# Designing a minibinder against GvpU

A phenylalanine on a helical face of the target meets several side chains from the first helix of the starting binder. The target is GvpU, a gas vesicle accessory protein from Acetobacter, and the binder has 64 residues. All structures and outcomes here come from computer models, with no experimental test behind them.

Target sequence: MPEDKVFNNDEDFFLQNIVKLSNKFGVGFDITLLVSGVMVSGTLISGRDYYEGQGDVFLKLSKQEDSIEKTLGEFWKGFSAIYDAEENENITLEDVPAPAYIHLSNAQIVSGITITPQPPIAFWRGKISSVDGFFIGRVSPGAG

Starting binder: SPRVDNMRRIMKDLLRNLKRALDDDAVDEGDEKFDRPLYRFVSYLYDLANKDEAGFDAWMMAQK

Here is the predicted structure of the unmutated complex.
């Protein structure tokens, strides 16, 4: 019969709580994730900052008031509101809903000795359940 | 809750605006615009928000 302490989910408990901290308090630091056999290296950001930032990228591409880029940017920025509950002073970290996604800024893919792209990807998101491992810090080239 | 209701209303307006912008971009495509993945996705979300508000709210929260 299943036991409570033998029930595991597919999500790293420590990584989930790091993401909760980021979503609630805006805490950020460099982090590297192992995903599908490659490393994704970047700066941890909150989900709110991801949606706001990616939306701003789309807005900056807009050439006209009623362009697709402008409306896409506004739509992305509107999604930042899903994190309004996290900013509520009356909700403790324990009560923050478990996140499904982790967000990075200035992301780069590390595969073998290759680190791309340059410049880094402005905003990246991925599923926490797809992370096989992580470490704090950013991977940099070993030789100049 | 009133906060979720307000968020849904705002997101529906933004989806309508995005759908309109996609329609304008595809003015010469006729029915072929309906095969575009982005158009189908936006249309699906807008319909969900109108026909199944609880499902839309759950979908939004699942993007966290």
């Amino acid at each position: 019969m299943p036991e409570d302490k033998v029930f595991n989910n597919d999500e790293d408990f420590f990584l989930q709580n790091i993401v909760k901290l980021s979503n609630k308090f805006g805490v950020g630091f460099d982090i590297t994730l192992l995903v599908s056999g490659v490393m994704v290296s970047g700066t941890l950001i909150s989900g709110r900052d991801y949606y706001e930032g990616q939306g701003d990228v789309f807005l900056k591409l807009s050439k006209q008031e009623d362009s697709i880029e402008k409306t896409l940017g506004e739509f992305w920025k509107g999604f930042s509101a899903i994190y309004d509950a996290e900013e509520n002073e009356n909700i403790t970290l324990e009560d923050v809903p478990a996140p499904a996604y982790i967000h990075l800024s200035n992301a780069q893919i590390v595969s073998g000795i290759t680190i791309t792209p340059q410049p880094p990807i402005a905003f990246w998101r991925g599923k926490i359940s797809s992370v096989d491992g992580f470490f704090i810090g950013r991977v940099s080239p070993g030789a100049g | 809750s009133p906060r979720v209701d307000n968020m849904r209303r705002i997101m529906k307006d933004l989806l309508r605006n995005l759908k309109r912008a996609l329609d304008d971009d595809a003015v010469d495509e006729g029915d072929e615009k309906f095969d575009r993945p982005l158009y189908r996705f936006v249309s699906y979300l807008y319909d969900l928000a109108n026909k199944d508000e609880a499902g839309f709210d759950a979908w939004m929260m699942a993007q966290k």

That phenylalanine is target F75. At the outset, binder helix 1 runs along the target from I68 past F75 to I82, while helix 3 and the tail reach F79, Y83, E86, Y101 and R125. Each trial makes substitutions in the baseline, the best binder so far.

## The tail and the two ends of the contact helix

Q: Trial 1. True or false: with A62P, the binder is predicted to bind less well than the baseline.

A: True. Binder A62, in helix 3, only grazes target A100 and Y101, yet with proline the model cannot place the binder reliably. Proline lacks a backbone NH and may distort the helix just before the tail.

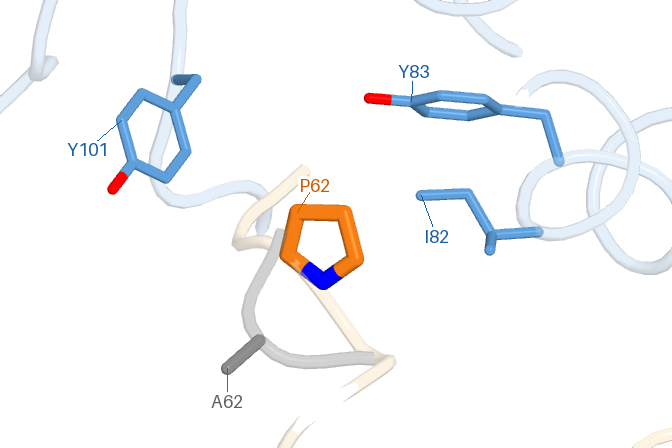
A62P, overlaid on the earlier pose near target I82, Y83 and Y101, with the old side chain gray, the new one orange and target residues blue. Throughout, dashed lines are the polar contacts of just the one model drawn; a bond that most other predictions lack is treated as absent in the text.

Q: Trial 2. Can the N17V variant out-bind the baseline in the model?

A: Yes, by a wide margin. In helix 1, N17 hardly reaches target T71, whereas valine nestles against D66, S67 and I68. The pose shifts: binder M7 moves from target A81 and I82 to F75 and G78, and binder R3 meets A81. A compact nonpolar group probably suits the surface around I68 better than an amide. N17V joins the baseline.

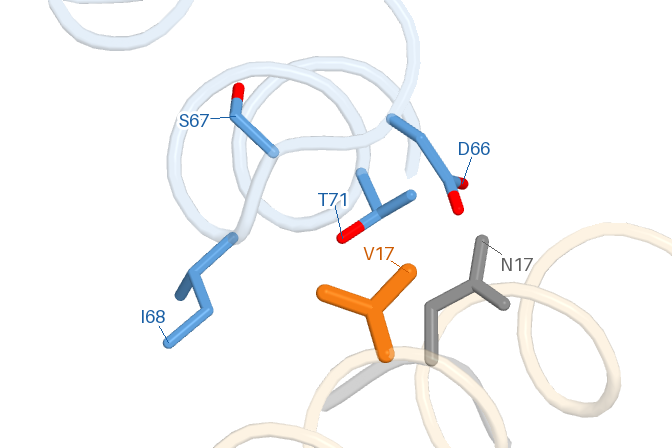
N17V by target D66, S67, I68 and T71, with the old binder overlaid on the new pose.

Q: Trial 3. Would R3Y, M7F, D13Y and L45F together be a predicted step backward?

A: Yes, a large one. Originally R3 lies against target A81 and I82, M7 covers F75, G78 and F79, and D13 and L45 skim T71 and F75 respectively. With the new rings, no dependable pose emerges. Crowding is plausible, but no single substitution can be blamed.

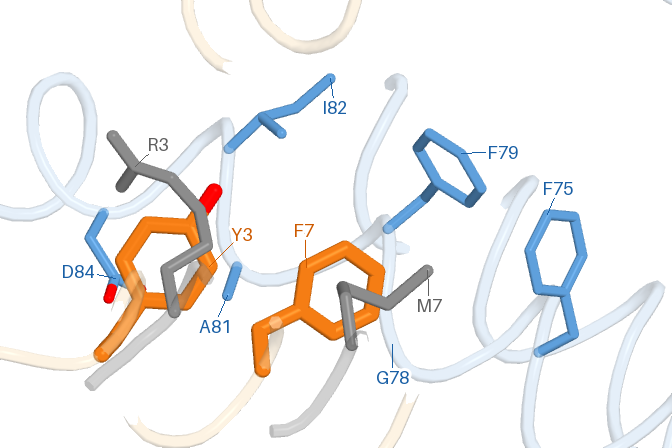
M7F and R3Y near target F75, G78, F79, A81 and I82.

Q: Trial 4. Does D13N reduce the binder's predicted affinity?

A: Yes, sharply. Binder D13, in helix 1, only brushes target T71, and asparagine keeps no stable contact. The substitution removes a negative charge, but these contacts do not explain so large a drop.

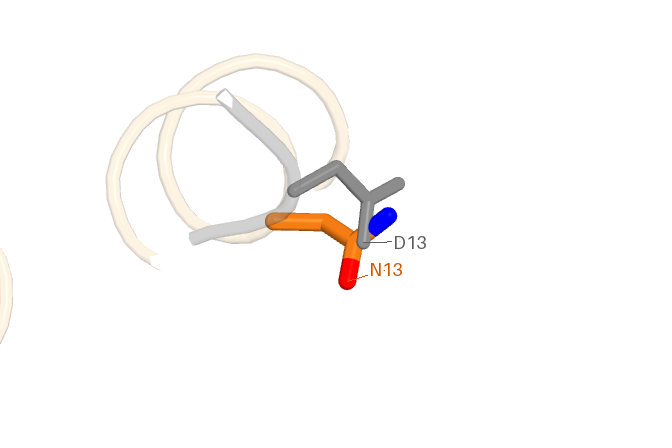
D13N, with the old binder overlaid on the new pose and no target residue near enough to draw.

## The last residue and the I68 patch

Q: Trial 5. Will the modelled target be bound less tightly after R3T, V17E, L18F and K64A?

A: Yes, less tightly. T3 all but leaves target A81 and I82. E17 keeps I68 but loses D66 and S67, and F18 touches I68 as leucine did. A64 stays against I82 and Y83 but gives up lysine's salt bridge to E86 and the hydrogen bonds to I82 and Y101. Binder R16 also loses its salt bridge to target D66, perhaps because E17 brings a like charge nearby. Any of these changes could contribute.

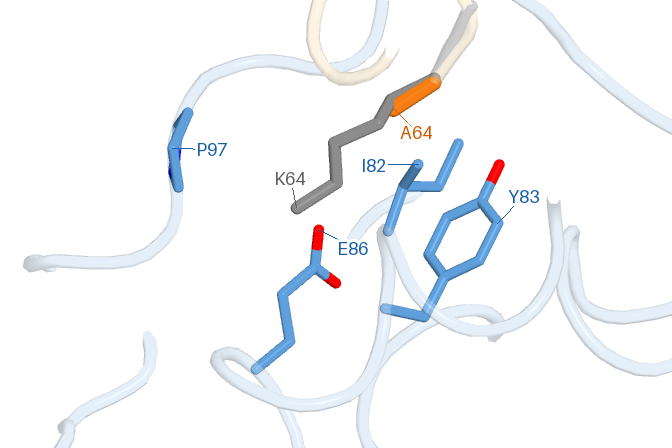
K64A near target I82, Y83, E86 and P97.

Q: Trial 6. True or false: with K64R, the binder is expected to bind less well.

A: False; it does about as well. Arginine preserves the salt bridge to target E86 and the contacts with I82, Y83 and Y101, adding others with P97 and A100 for no clear gain. Either long, positive side chain seems to serve. The baseline keeps K64.

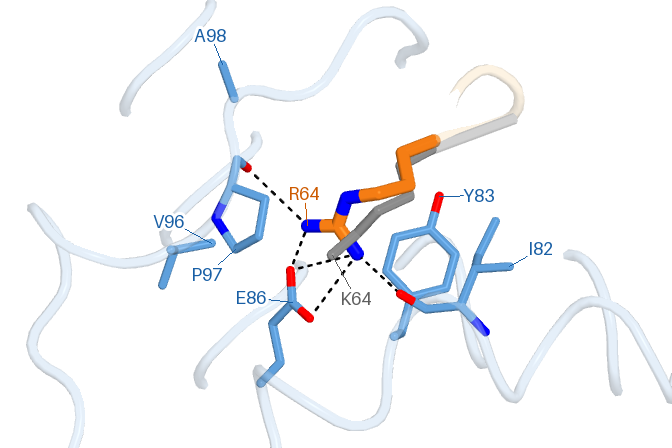
K64R near target I82, Y83, E86 and P97.

Q: Trial 7. Is the D35Y variant predicted to out-bind the baseline?

A: Yes, it is. Binder D35, in helix 2, has no lasting contact with the target, while tyrosine reaches I68. The ring probably helps cover this hydrophobic side chain, a job aspartate suits poorly. D35Y is carried forward.

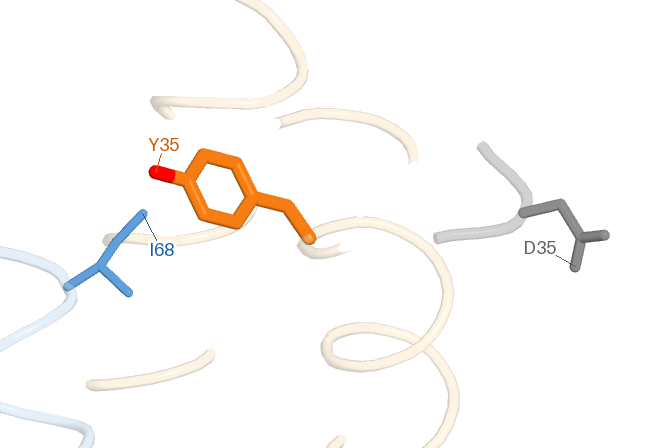
D35Y beside target I68, with the old binder overlaid on the new pose.

## The surface around F75

Q: Trial 8. Would L14R be a step backward in computed binding?

A: Yes, binding worsens. Binder L14, in helix 1, rests against target T71, L72 and F75. Arginine leaves L72 and F75, forms a salt bridge with E65 and hydrogen bonds to E65 and T71, and approaches the like-charged K70. Binder I10 loses F75, V17 loses I68, and R16 loses D66. The new polar bonds apparently cannot repay the lost packing.

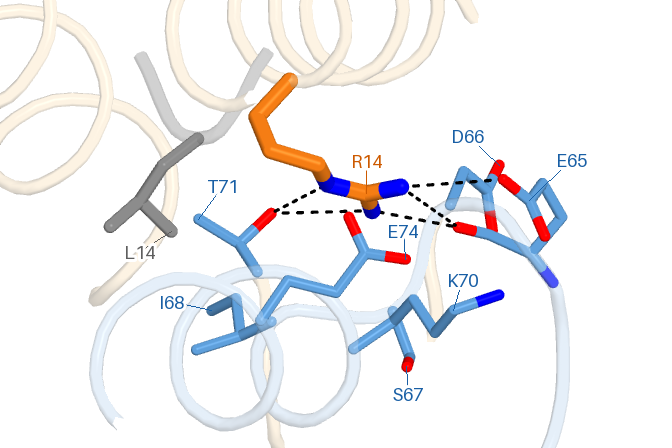
L14R near target E65, K70, T71 and E74.

Q: Trial 9. Does L14F reduce the predicted affinity?

A: No, it leaves it about as is. Phenylalanine covers target T71, L72 and F75 just as leucine does. Binder V17 gains S67 and L45 gains F75, without evident benefit. There seems to be room for a ring, but L14 stays.

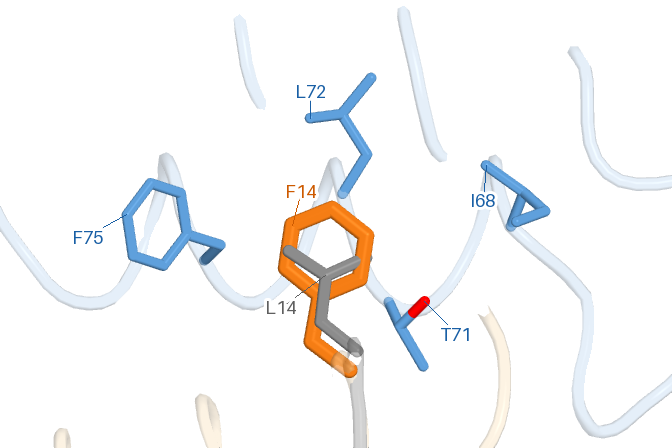
L14F by target T71, L72 and F75.

Q: Trial 10. Is the target expected to be bound less tightly after L14M?

A: No, about equally tightly. Methionine also keeps target T71, L72 and F75. Elsewhere, binder R3 gains a hydrogen bond to A81 and R20 loses one to D66. Position 14 appears to need nonpolar character more than an exact shape. The baseline is unchanged.

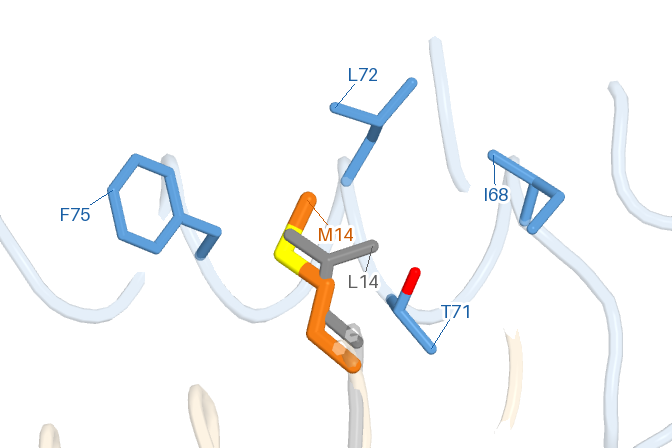
L14M by target T71, L72 and F75.

Q: Trial 11. True or false: with I10Y, L45F, M60W and K64V, the modelled binder holds the target less well.

A: True. Y10 adds target G78 to E74 and F75, while F45 loses leucine's faint touch on F75. W60 keeps F79 and I82, adding A81 and a hydrogen bond to the F79 backbone. V64 gains P99 but forfeits the E86 salt bridge and the hydrogen bond to I82, and binder Q63 lets go of Y51 and F79. The loosened tail may outweigh the gains, though no substitution is isolated.

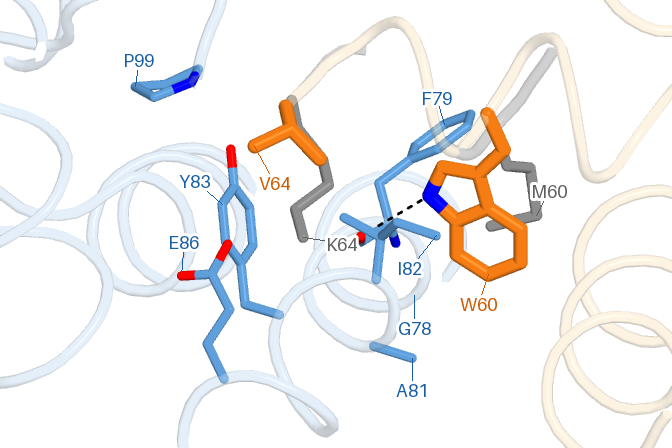
K64V and M60W near target F79, I82, Y83 and E86.

Q: Trial 12. Can the M11W variant out-bind the baseline in the model?

A: No, it falls far short. Binder M11 touches target F75, and tryptophan reaches F79 as well. However, binder M7 loses F75, L14 loses L72 and V17 loses D66. The bulky ring probably pushes helix 1 out of its close fit.

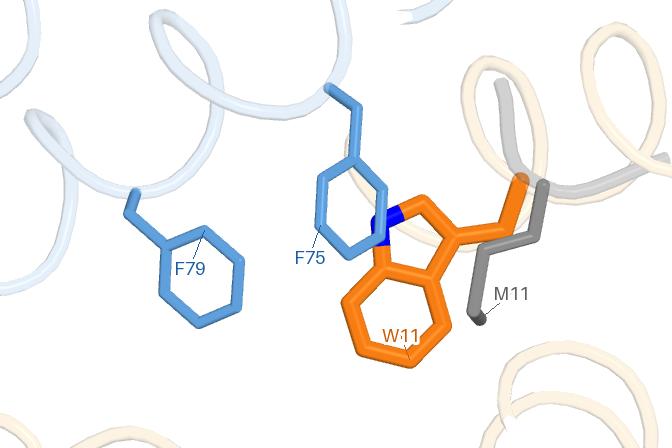
M11W by target F75 and F79.

## Across the whole binding face

Q: Trial 13. Would R3M, D13N, L14F and W59F together be a predicted step backward?

A: No, a step forward. M3 keeps target A81 and I82, F14 keeps T71, L72 and F75, and F59 keeps F79. N13 grazes E74 as well as T71, while binder V17 gains S67 and L45 gains F75. Such similar contacts do not explain the gain. Alone, L14F tied and D13N did far worse on an earlier baseline, so context seems to matter. All four are carried forward, with none singled out for credit.

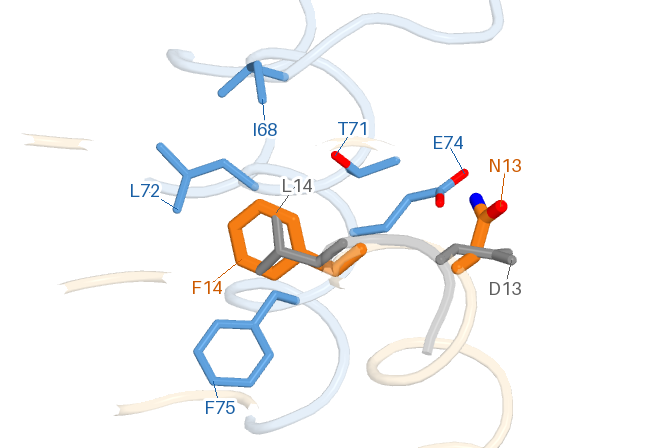
L14F and D13N near target T71, L72, E74 and F75.

Q: Trial 14. Do I10V, L18N, L38Y and M60R reduce the computed affinity?

A: Yes, they reduce it. V10 retains target E74 and F75, and R60 retains F79 and I82. N18 nearly loses I68, and Y38 drops leucine's slight contact with L72. Binder F14 also loses F75, and M3 loses I82. Thinner hydrophobic coverage is a likely cause, but its source is uncertain.

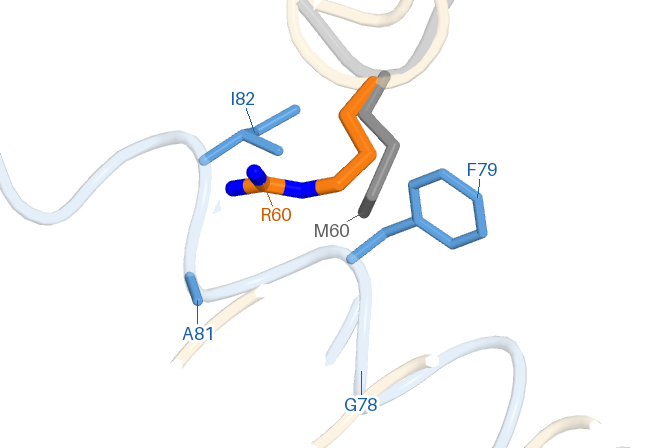
M60R near target G78, F79, A81 and I82.

Q: Trial 15. Will the modelled target be bound less tightly after F14E, V17I, V42L and Q63V?

A: Yes, much less tightly. E14 keeps only target T71, abandoning L72 and F75. I17 holds D66 and I68 but loses S67 and T71, while L42 makes firmer contact with F75. V63 retains the backbone hydrogen bonds to Y51 and R125 but lacks glutamine's side-chain bond to R125. A charge at position 14 is a plausible culprit given L14R, though it is not isolated here.

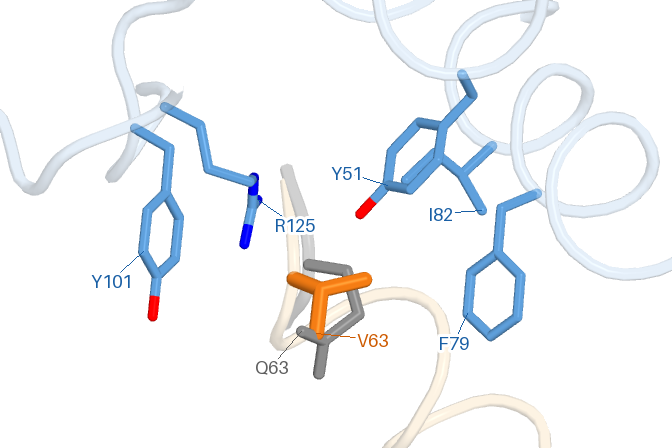
Q63V near target Y51, F79 and R125.

Q: Trial 16. True or false: with Y35F, the binder is predicted to bind less well.

A: False; it binds about as well. Both rings lean on target I68, suggesting that the ring matters and the hydroxyl adds little. Y35 stays.

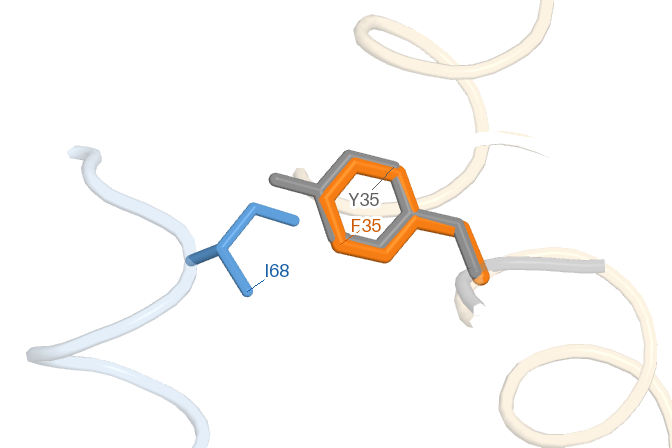
Y35F beside target I68.

## The interface as a whole

The best design comes from trial 13 and carries R3M, D13N, L14F, N17V, D35Y and W59F. It is predicted to bind far better than the starting binder, with a confidently modelled interface.

Final binder: SPMVDNMRRIMKNFLRVLKRALDDDAVDEGDEKFYRPLYRFVSYLYDLANKDEAGFDAFMMAQK

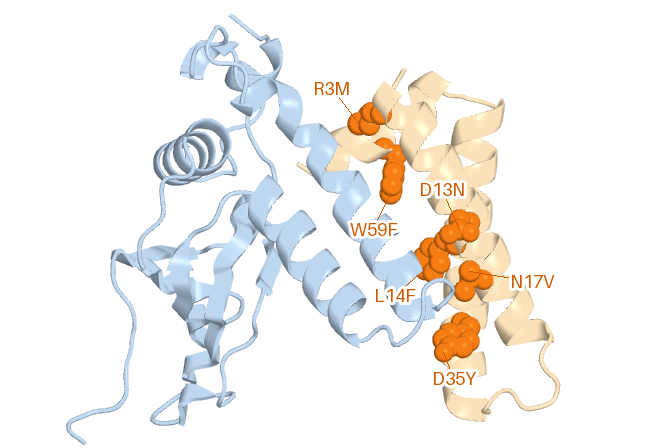
The final complex, with the target pale blue, the binder pale orange and the side chains that differ from the start as orange spheres.

The predictions favor continuous nonpolar cover along the target's helical face. Near target I68, that means valine at binder position 17, supported by L18, and an aromatic ring at 35. Over target T71, L72 and F75, position 14 accepts leucine, methionine or phenylalanine. Binder M7, I10, M11 and L45 also meet F75, while M3, F59, M60 and M61 extend the cover toward F79 and I82.

Polar contacts sit at the ends. Binder R16 and R20 pair with target D66, Q63 bonds to Y51 and R125, and lysine or arginine at 64 pairs with E86, although losing these contacts is only ever seen alongside other changes.

The predictions argue against a charge at 14, tryptophan at 11 and proline at 62. They also advise caution with several large rings at once, and with asparagine at 13 outside the combination in which it is kept.